Student: The target is the tRNA threonylcarbamoyladenosine biosynthesis protein TsaE from Bacteroidota, and the binder is a nanobody.
Target: MTENNFSQKITTLKGLEKAAKQLIDWFPDQRVFAFYGKMGAGKTTFIQAVCRILGTPDNVTSPTFALINEYKTETGNSIFHFDFYRIKDMEEAFDLGYEDYFYSGQHCLIEWPEKIEPLLPPKYVEVKIEVGKDEERFLSAKLV
Starting binder: EVQLVESGGGLVQAGGSLRLSCVASGIISENNPSAWYRQPPGNERDWVATIYKDRTRYADSVKGRFTVSRDNAKNTLYLQMNSLEPEDTATYYCWDQPRKIWGQGTLVTVSS

Predicted structure:
């Protein structure tokens, strides 16, 4: 839907924080965010900014080997950060109980969602991070 | 090309049971997840249950009362609903996650 589209160019660290806030504000009722982009596109760095906007004091790192990290916010809510880069098959995500997280009402920030595409909920925010000329970043997002 | 048709809904008294079916017009592989969702009147669709191969998952609100199953030979997904409560009143939809298609839904009304 056209009013559900969002796009930003990111050239600075300050711009990164602004884009993260704008993303959350654009989709205030959404909790599941799937982040697409090539290795090195800045997905984890952007997710760090999103977590700061959501109010976590925790050190945010990619959970590549653990598949999921949980961060607590200052208000007592949780942020679930997924990285499916090293997943062996969809059975591993299914056995993790991914649906308990996606429907928890807590923010879910998913790296490498294409590895578990059939398991994504029917409705989520699709976020794409693309590298442009001169290492600029283009963030686009839409509600699926 | 693939279409999903739910059936088995109706009016039932609290404590009763219903079995819903979802028949696909094309082949449904057990190697892809299939799910039931429900939409209570005036609300968004809620996840109910998912089946993938021999694995099942259920929403907390239905755990122990509902059972999802699949008959691959018949291209049919089932939802057995026991001990029904008025809050189970909803239109029930099957969802083919790989193809991202919904059925048309079947209405379940549970009277007190």
Every structure and binding effect we discuss is the output of a prediction model; none was measured in a laboratory. Step one is Arg57Leu, in CDR2. Does this substitution strengthen the binding of the binder to the target?

Tutor: No, binding is predicted to get weaker, so the parent sequence keeps Arg57. That arginine lies against the target's Phe94 and Glu99. Leucine is nonpolar and gives up the positive charge beside Glu99, but the model no longer places the complex reliably, so the contacts can't say why it loses.

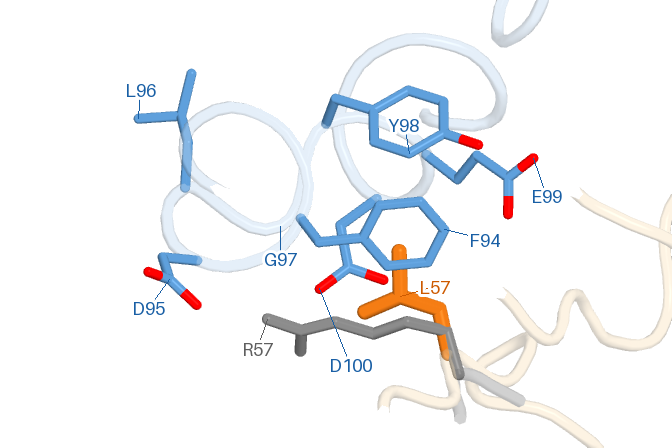
Arg57Leu, with the old side chain in gray, the new one in orange and target residues, including Phe94 and Glu99, in blue. Each close-up shows one of several predicted models, with close polar atoms joined by dashes; the text goes by what most predictions agree on, which may be fewer bonds.

Student: Step two is Pro33Asn/Thr50Trp/Lys100His, touching CDR1, CDR2 and CDR3. Would this variant bind the target better or worse than the parent sequence?

Tutor: Much worse, by the prediction, and none of the three is kept. In the parent, Pro33 sits against the target's Pro118 and Leu119, Thr50 meets Phe94, and Lys100 forms a salt bridge with Glu117. The variant has no dependable pose. Tryptophan is far bulkier than threonine and may not fit beside Phe94, but the three changes can't be separated.

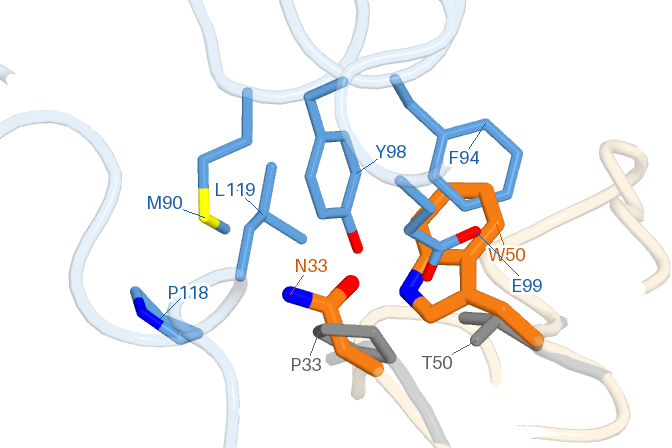
Pro33Asn and Thr50Trp, with the variant laid onto the earlier design's pose, near target residues Phe94, Pro118 and Leu119.

Student: Step three is Tyr52Phe/Arg55Ser in CDR2 with Lys100Arg in CDR3. Give me a call: keep, cut or indifferent?

Tutor: Indifferent; predicted binding is flat, and the parent sequence stays as it was. Phe52 covers the same target residues as Tyr52 did: Met90, Glu91 and Phe94. Ser55 keeps only Phe94, losing Arg55's salt bridge with Asp95. Arg100 swaps the salt bridge with Glu117 for a side-chain hydrogen bond to the backbone of Pro122. Tyrosine and phenylalanine are both aromatic, which probably explains the unchanged contacts at 52.

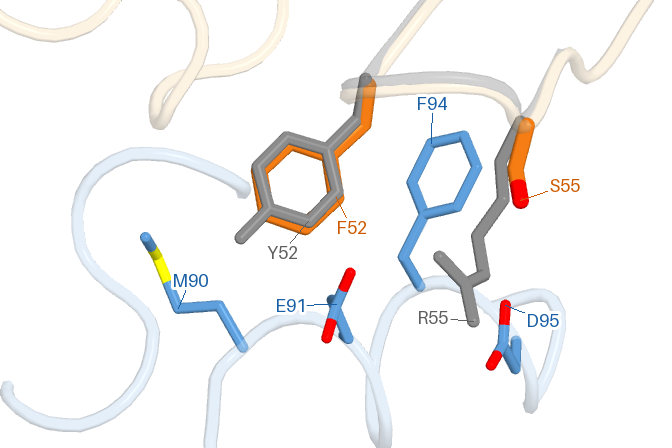
Tyr52Phe and Arg55Ser beside target residues Met90, Glu91, Phe94 and Asp95.

Student: Step four is Pro33Phe/Lys53Met/Lys100His, in CDR1, CDR2 and CDR3. Does it strengthen how the binder holds onto the target?

Tutor: No, the hold is predicted to get much weaker, and nothing carries forward. Lys53 and Lys100 form salt bridges with the target's Glu91 and Glu117, while Pro33 rests on Pro118 and Leu119. Methionine has no charge and histidine is usually mostly neutral, so lost attraction to those glutamates is a likely factor. With no trustworthy pose, Phe33's share is unknown.

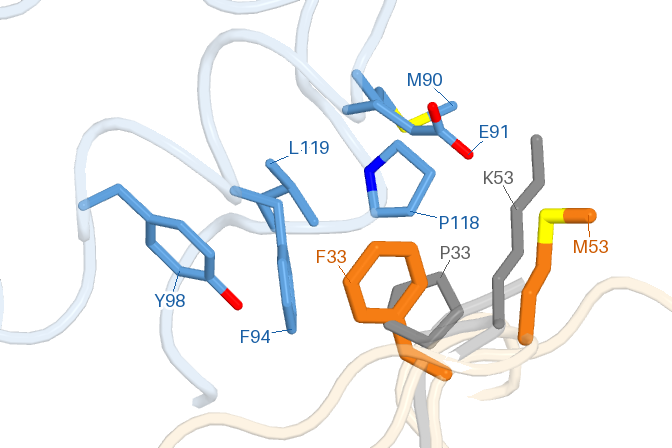
Pro33Phe and Lys53Met near target residues Glu91, Phe94, Pro118 and Leu119.

Student: Step five is Arg57Val in CDR2 with Gln97Met/Lys100Arg in CDR3. Does this trio make the binder stickier to the target?

Tutor: Yes, much stickier, according to the prediction. All three substitutions enter the parent sequence. Val57 still touches Phe94 and Glu99, Met97 reaches Leu119 as well as Pro118, and Arg100 trades its predecessor's salt bridge with Glu117 for side-chain hydrogen bonds to the backbone of Pro121 and Pro122. There are costs: Lys53 loses its salt bridge with Glu91, and Asp54 now brings a like charge near that glutamate. Methionine's longer nonpolar reach may help, but the trio shares the credit.

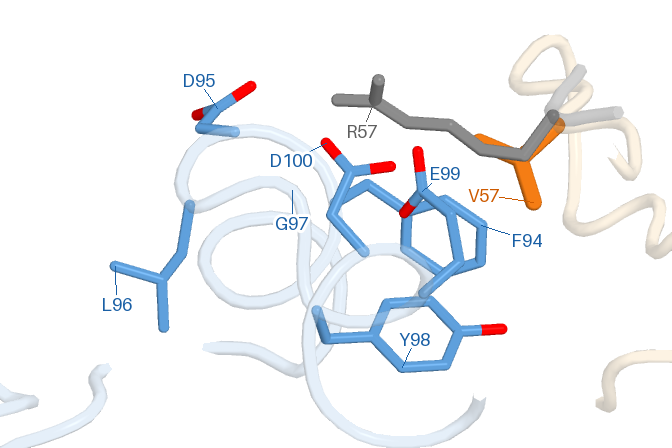
Arg57Val beside target residues Phe94, Tyr98 and Glu99.

Student: Step six is Trp95Met, in CDR3. Does this substitution strengthen binding?

Tutor: No, binding is predicted to weaken, and Trp95 stays. Either side chain rests on the target's Pro122. Nearby, Arg100's hydrogen bond moves from the backbone of Pro122 to that of Leu120. Methionine lacks tryptophan's broad aromatic surface, which may cost something in this sequence.

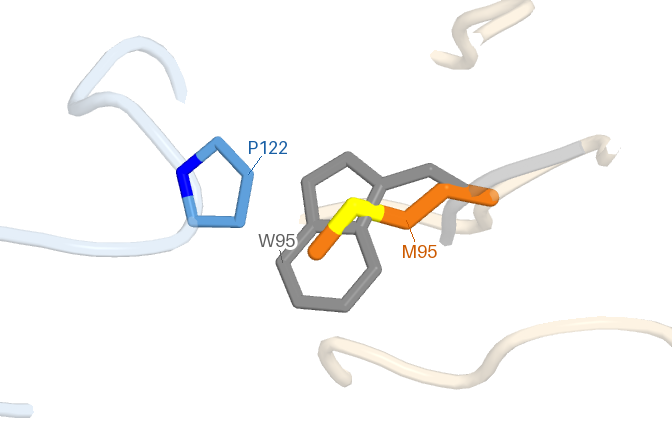
Trp95Met beside target residue Pro122.

Student: Step seven is Val57Ile in CDR2 with Trp95Phe in CDR3. Better or worse than the parent sequence?

Tutor: Much worse, as modelled, so both are dropped. Ile57 keeps Phe94 but exchanges Glu99 for Tyr98, while Phe95 still meets Pro122. Lys53 even regains its salt bridge with Glu91. The contacts don't account for so large a drop; isoleucine's extra bulk at 57 is one possibility, and the pair can't be untangled.

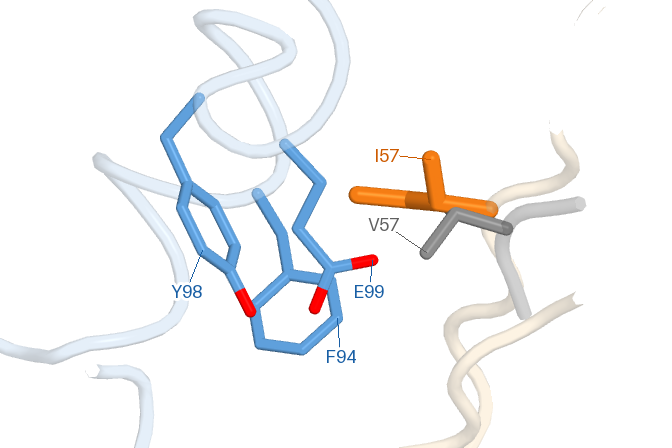
Val57Ile near target residues Phe94, Tyr98 and Glu99.

Student: Step eight is Asn31Ser in CDR1 with Tyr52Phe in CDR2. Keep, cut or indifferent?

Tutor: Indifferent; computed binding doesn't move, and the parent sequence is unchanged. Residue 31 only grazes the target's Met90 with either side chain, and Phe52 again covers Met90, Glu91 and Phe94. Around Glu91, Lys53 gains a salt bridge as Arg55 loses one. Keeping the aromatic ring at 52 seems to preserve that patch.

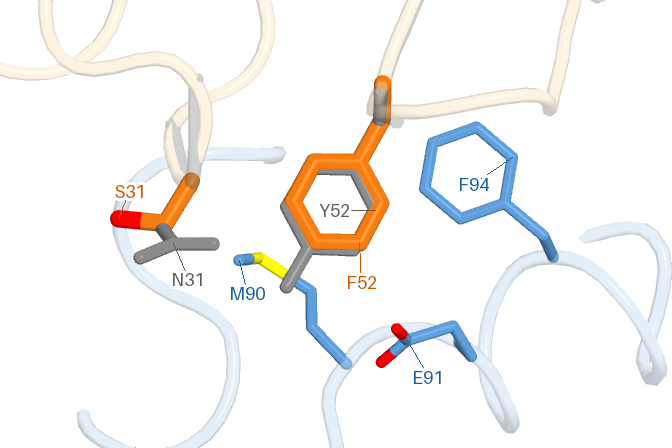
Asn31Ser and Tyr52Phe near target residues Met90, Glu91 and Phe94.

Student: Step nine is Pro33Val, in CDR1. Does it strengthen how the binder holds onto the target?

Tutor: Yes, a stronger hold is predicted, and Val33 joins the parent sequence. Valine rests on Pro118 and Leu119, just as proline did. Elsewhere, Lys53 takes over the salt bridge with Glu91 from Arg55, and Thr50 loses Phe94. Valine is nonpolar like its neighbors, which suits the spot, but the contacts don't show why it beats proline.

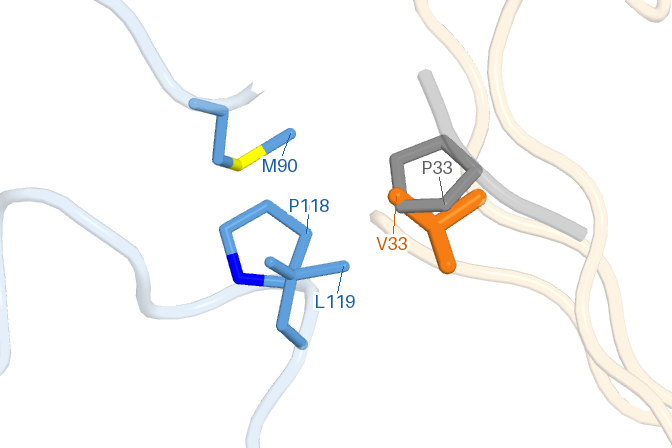
Pro33Val beside target residues Met90, Pro118 and Leu119.

Student: Step ten is Arg55Asp/Val57Ile, both in CDR2. Does the pair make the binder stickier?

Tutor: No, much less sticky in the prediction, and neither is kept. In the parent, Arg55 forms a salt bridge with the target's Asp95, makes a side-chain hydrogen bond to the backbone of Glu91 and touches Phe94. Aspartate puts a negative charge where the target is already negative, so repulsion is a likely contributor. No reliable pose survives, and Ile57 may add to the loss.

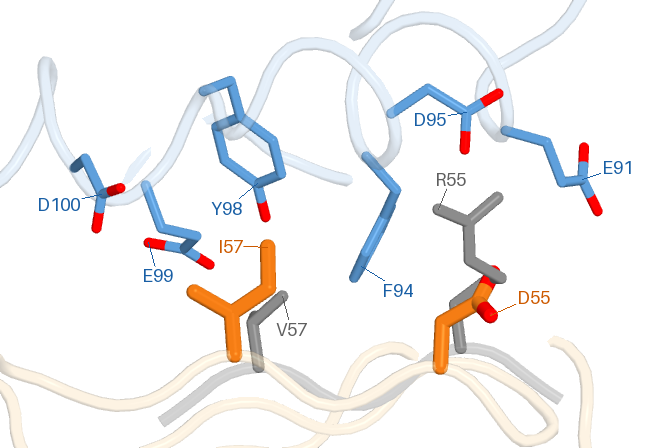
Arg55Asp and Val57Ile near target residues Glu91, Phe94, Asp95 and Glu99.

Student: Step eleven is Val33Leu/Tyr52Val/Arg100Ile, across CDR1, CDR2 and CDR3. Does it strengthen binding?

Tutor: No, binding is predicted to get much weaker, and all three are discarded. The parent has Val33 on Pro118 and Leu119, Tyr52 across Met90, Glu91 and Phe94, and Arg100 hydrogen bonding through its side chain to the backbone of Pro122. Isoleucine's side chain can't form hydrogen bonds, a probable loss, but the pose is unreliable and the shares are unknown.

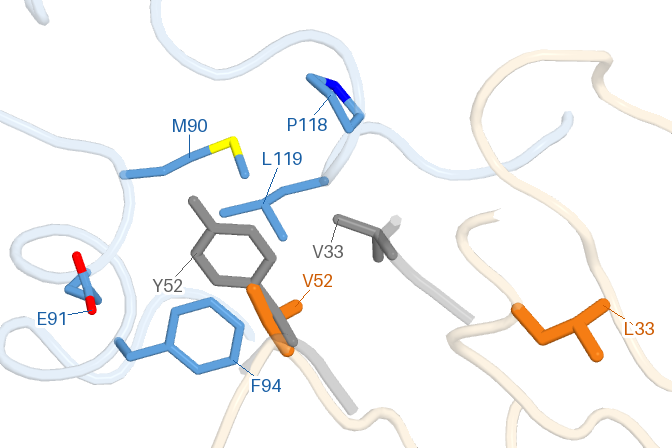
Val33Leu and Tyr52Val, with the variant laid onto the earlier design's pose, near target residues Met90, Phe94, Pro118 and Leu119.

Student: Step twelve is Arg55Tyr/Val57Thr in CDR2 with Met97Gln in CDR3. Better or worse than the parent sequence?

Tutor: Worse, by the prediction, so the parent sequence stands. Tyr55 touches Glu91 and Phe94 but gives up the salt bridge with Asp95. Thr57 still meets Phe94 and Glu99, and Gln97 still meets Pro118. Threonine and glutamine are more polar than the residues they replace, which may suit these contacts less well, though this step alone can't assign the blame.

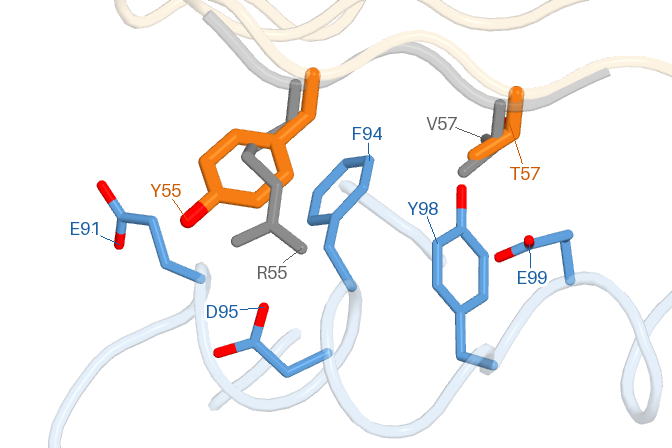
Arg55Tyr and Val57Thr near target residues Glu91, Phe94, Asp95 and Glu99.

Student: Step thirteen is Arg55Tyr alone. Keep, cut or indifferent?

Tutor: Indifferent; binding is expected to stay about the same, and Arg55 remains. Tyrosine loses the salt bridge with Asp95 and the hydrogen bond to Glu91's backbone, yet rests on Glu91 and Phe94. Its aromatic surface may make up for the missing charge. It also suggests that the loss in step twelve came from Thr57, Gln97 or the combination.

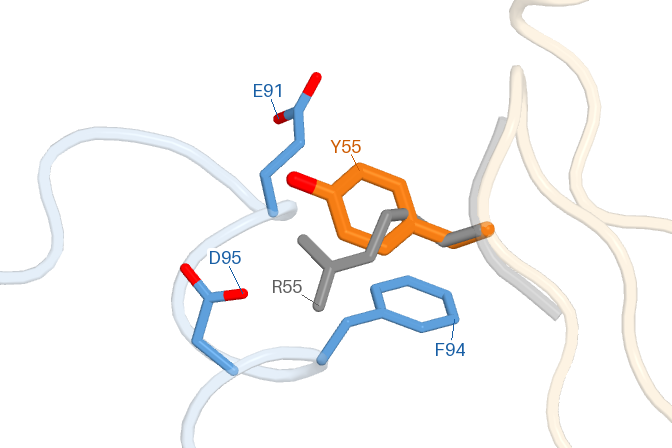
Arg55Tyr beside target residues Glu91, Phe94 and Asp95.

Student: Step fourteen is Thr50Ser/Arg55Ile, both in CDR2. Does it strengthen the hold on the target?

Tutor: No, the hold is predicted to weaken, and both are dropped. Residue 50 merely skims Tyr98 either way. Ile55 touches Glu91 and Phe94, as Tyr55 did, but has neither arginine's charge nor tyrosine's ring. That may explain the loss, though Ser50 could share in it.

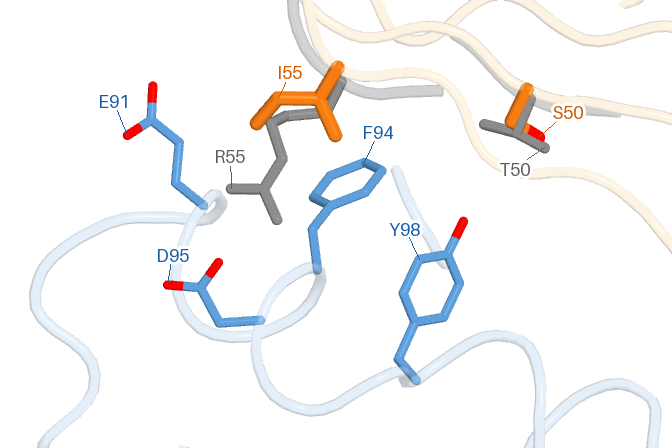
Thr50Ser and Arg55Ile near target residues Glu91, Phe94, Asp95 and Tyr98.

Student: Step fifteen is Trp95Met/Pro98Thr, both in CDR3. Does the pair make the binder stickier?

Tutor: Yes, stickier, the model predicts, and both enter the parent sequence. Met95 stays on Pro122, Thr98 comes just within reach of Pro118, and Met97 lets go of Pro118. Arg100 gains side-chain hydrogen bonds to the backbone of Leu120 and Pro121, which may be the benefit. Trp95Met alone lost in step six, before Val33 was present, so its effect seems to depend on its surroundings.

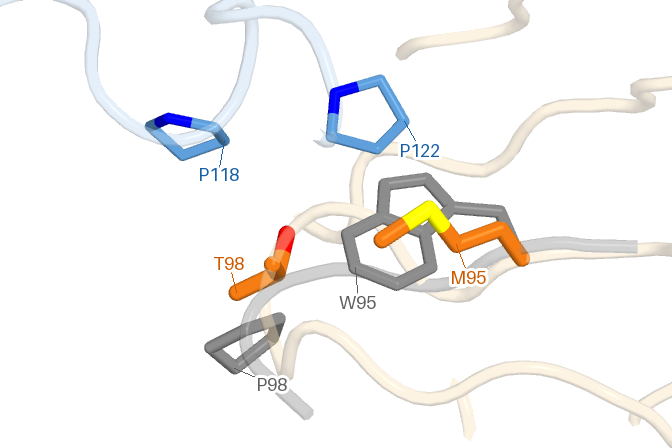
Trp95Met and Pro98Thr near target residues Pro118 and Pro122.

Student: Step sixteen is Val33Thr in CDR1 with Arg100Glu in CDR3. Does it strengthen binding?

Tutor: No, much weaker binding is predicted, and neither is kept. Arg100's side chain hydrogen bonds to the backbone of Glu117, Leu120 and Pro121, while Val33 covers Pro118 and Leu119. Glutamate reverses the charge close to the target's Glu117, so repulsion is likely, but the pose is unreliable and Thr33 may contribute.

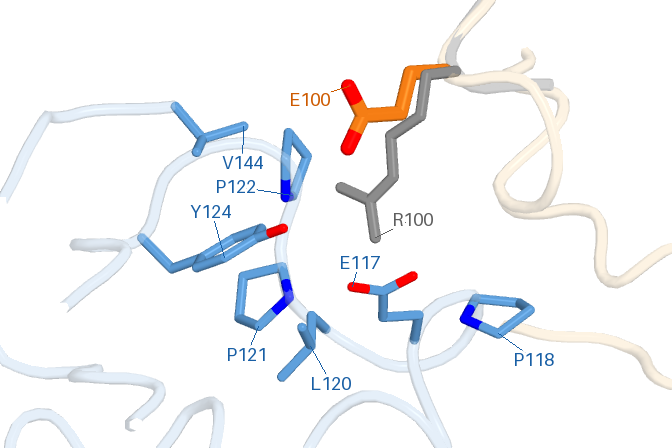
Arg100Glu, with the variant laid onto the earlier design's pose, near target residues Glu117, Leu120, Pro121 and Pro122.

Student: Which sequence is best overall?

Tutor: The one from step fifteen, carrying Pro33Val, Arg57Val, Trp95Met, Gln97Met, Pro98Thr and Lys100Arg. It is predicted to bind far better than the start.
Final binder: EVQLVESGGGLVQAGGSLRLSCVASGIISENNVSAWYRQPPGNERDWVATIYKDRTVYADSVKGRFTVSRDNAKNTLYLQMNSLEPEDTATYYCMDMTRRIWGQGTLVTVSS

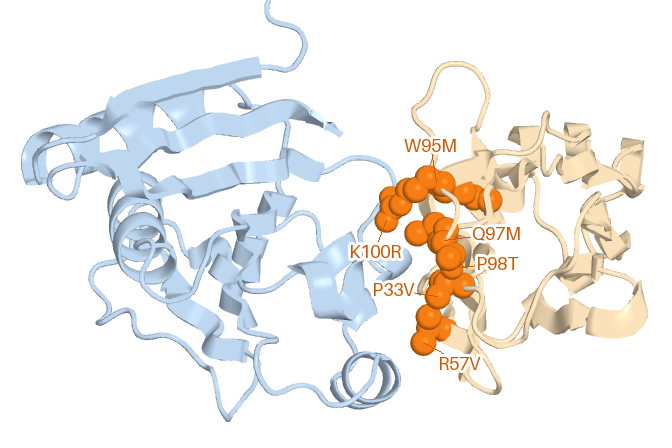
The whole final complex, with the target in pale blue, the binder in pale orange and the side chains that differ from the start as orange spheres.

Student: So what does this target want from a binder?

Tutor: The predictions favor matching two neighboring surfaces. On the helical one, around Met90 to Glu99, position 52 wants an aromatic ring: tyrosine and phenylalanine look interchangeable, while valine appears only in a losing trio. Position 55 suits arginine and accepts tyrosine; avoid aspartate, and be wary of isoleucine. Lysine at 53 can pair with Glu91. At 57, valine is favored; leucine lost alone, and isoleucine and threonine only in combinations.

On the proline-rich stretch, Glu117 to Pro122, position 33 wants a compact nonpolar residue, with valine ahead of proline. Asparagine, threonine, phenylalanine and leucine all sit in heavily losing combinations. Position 100 favors arginine, which can hydrogen bond to the target's backbone; histidine, isoleucine and glutamate also come only with large losses. Methionine at 97 belongs to a winning trio, and methionine at 95 is favored only alongside Thr98. Framework residues Tyr37, Trp47 and Trp102 also line the interface, but no step tests them, so keeping them is simply the cautious choice.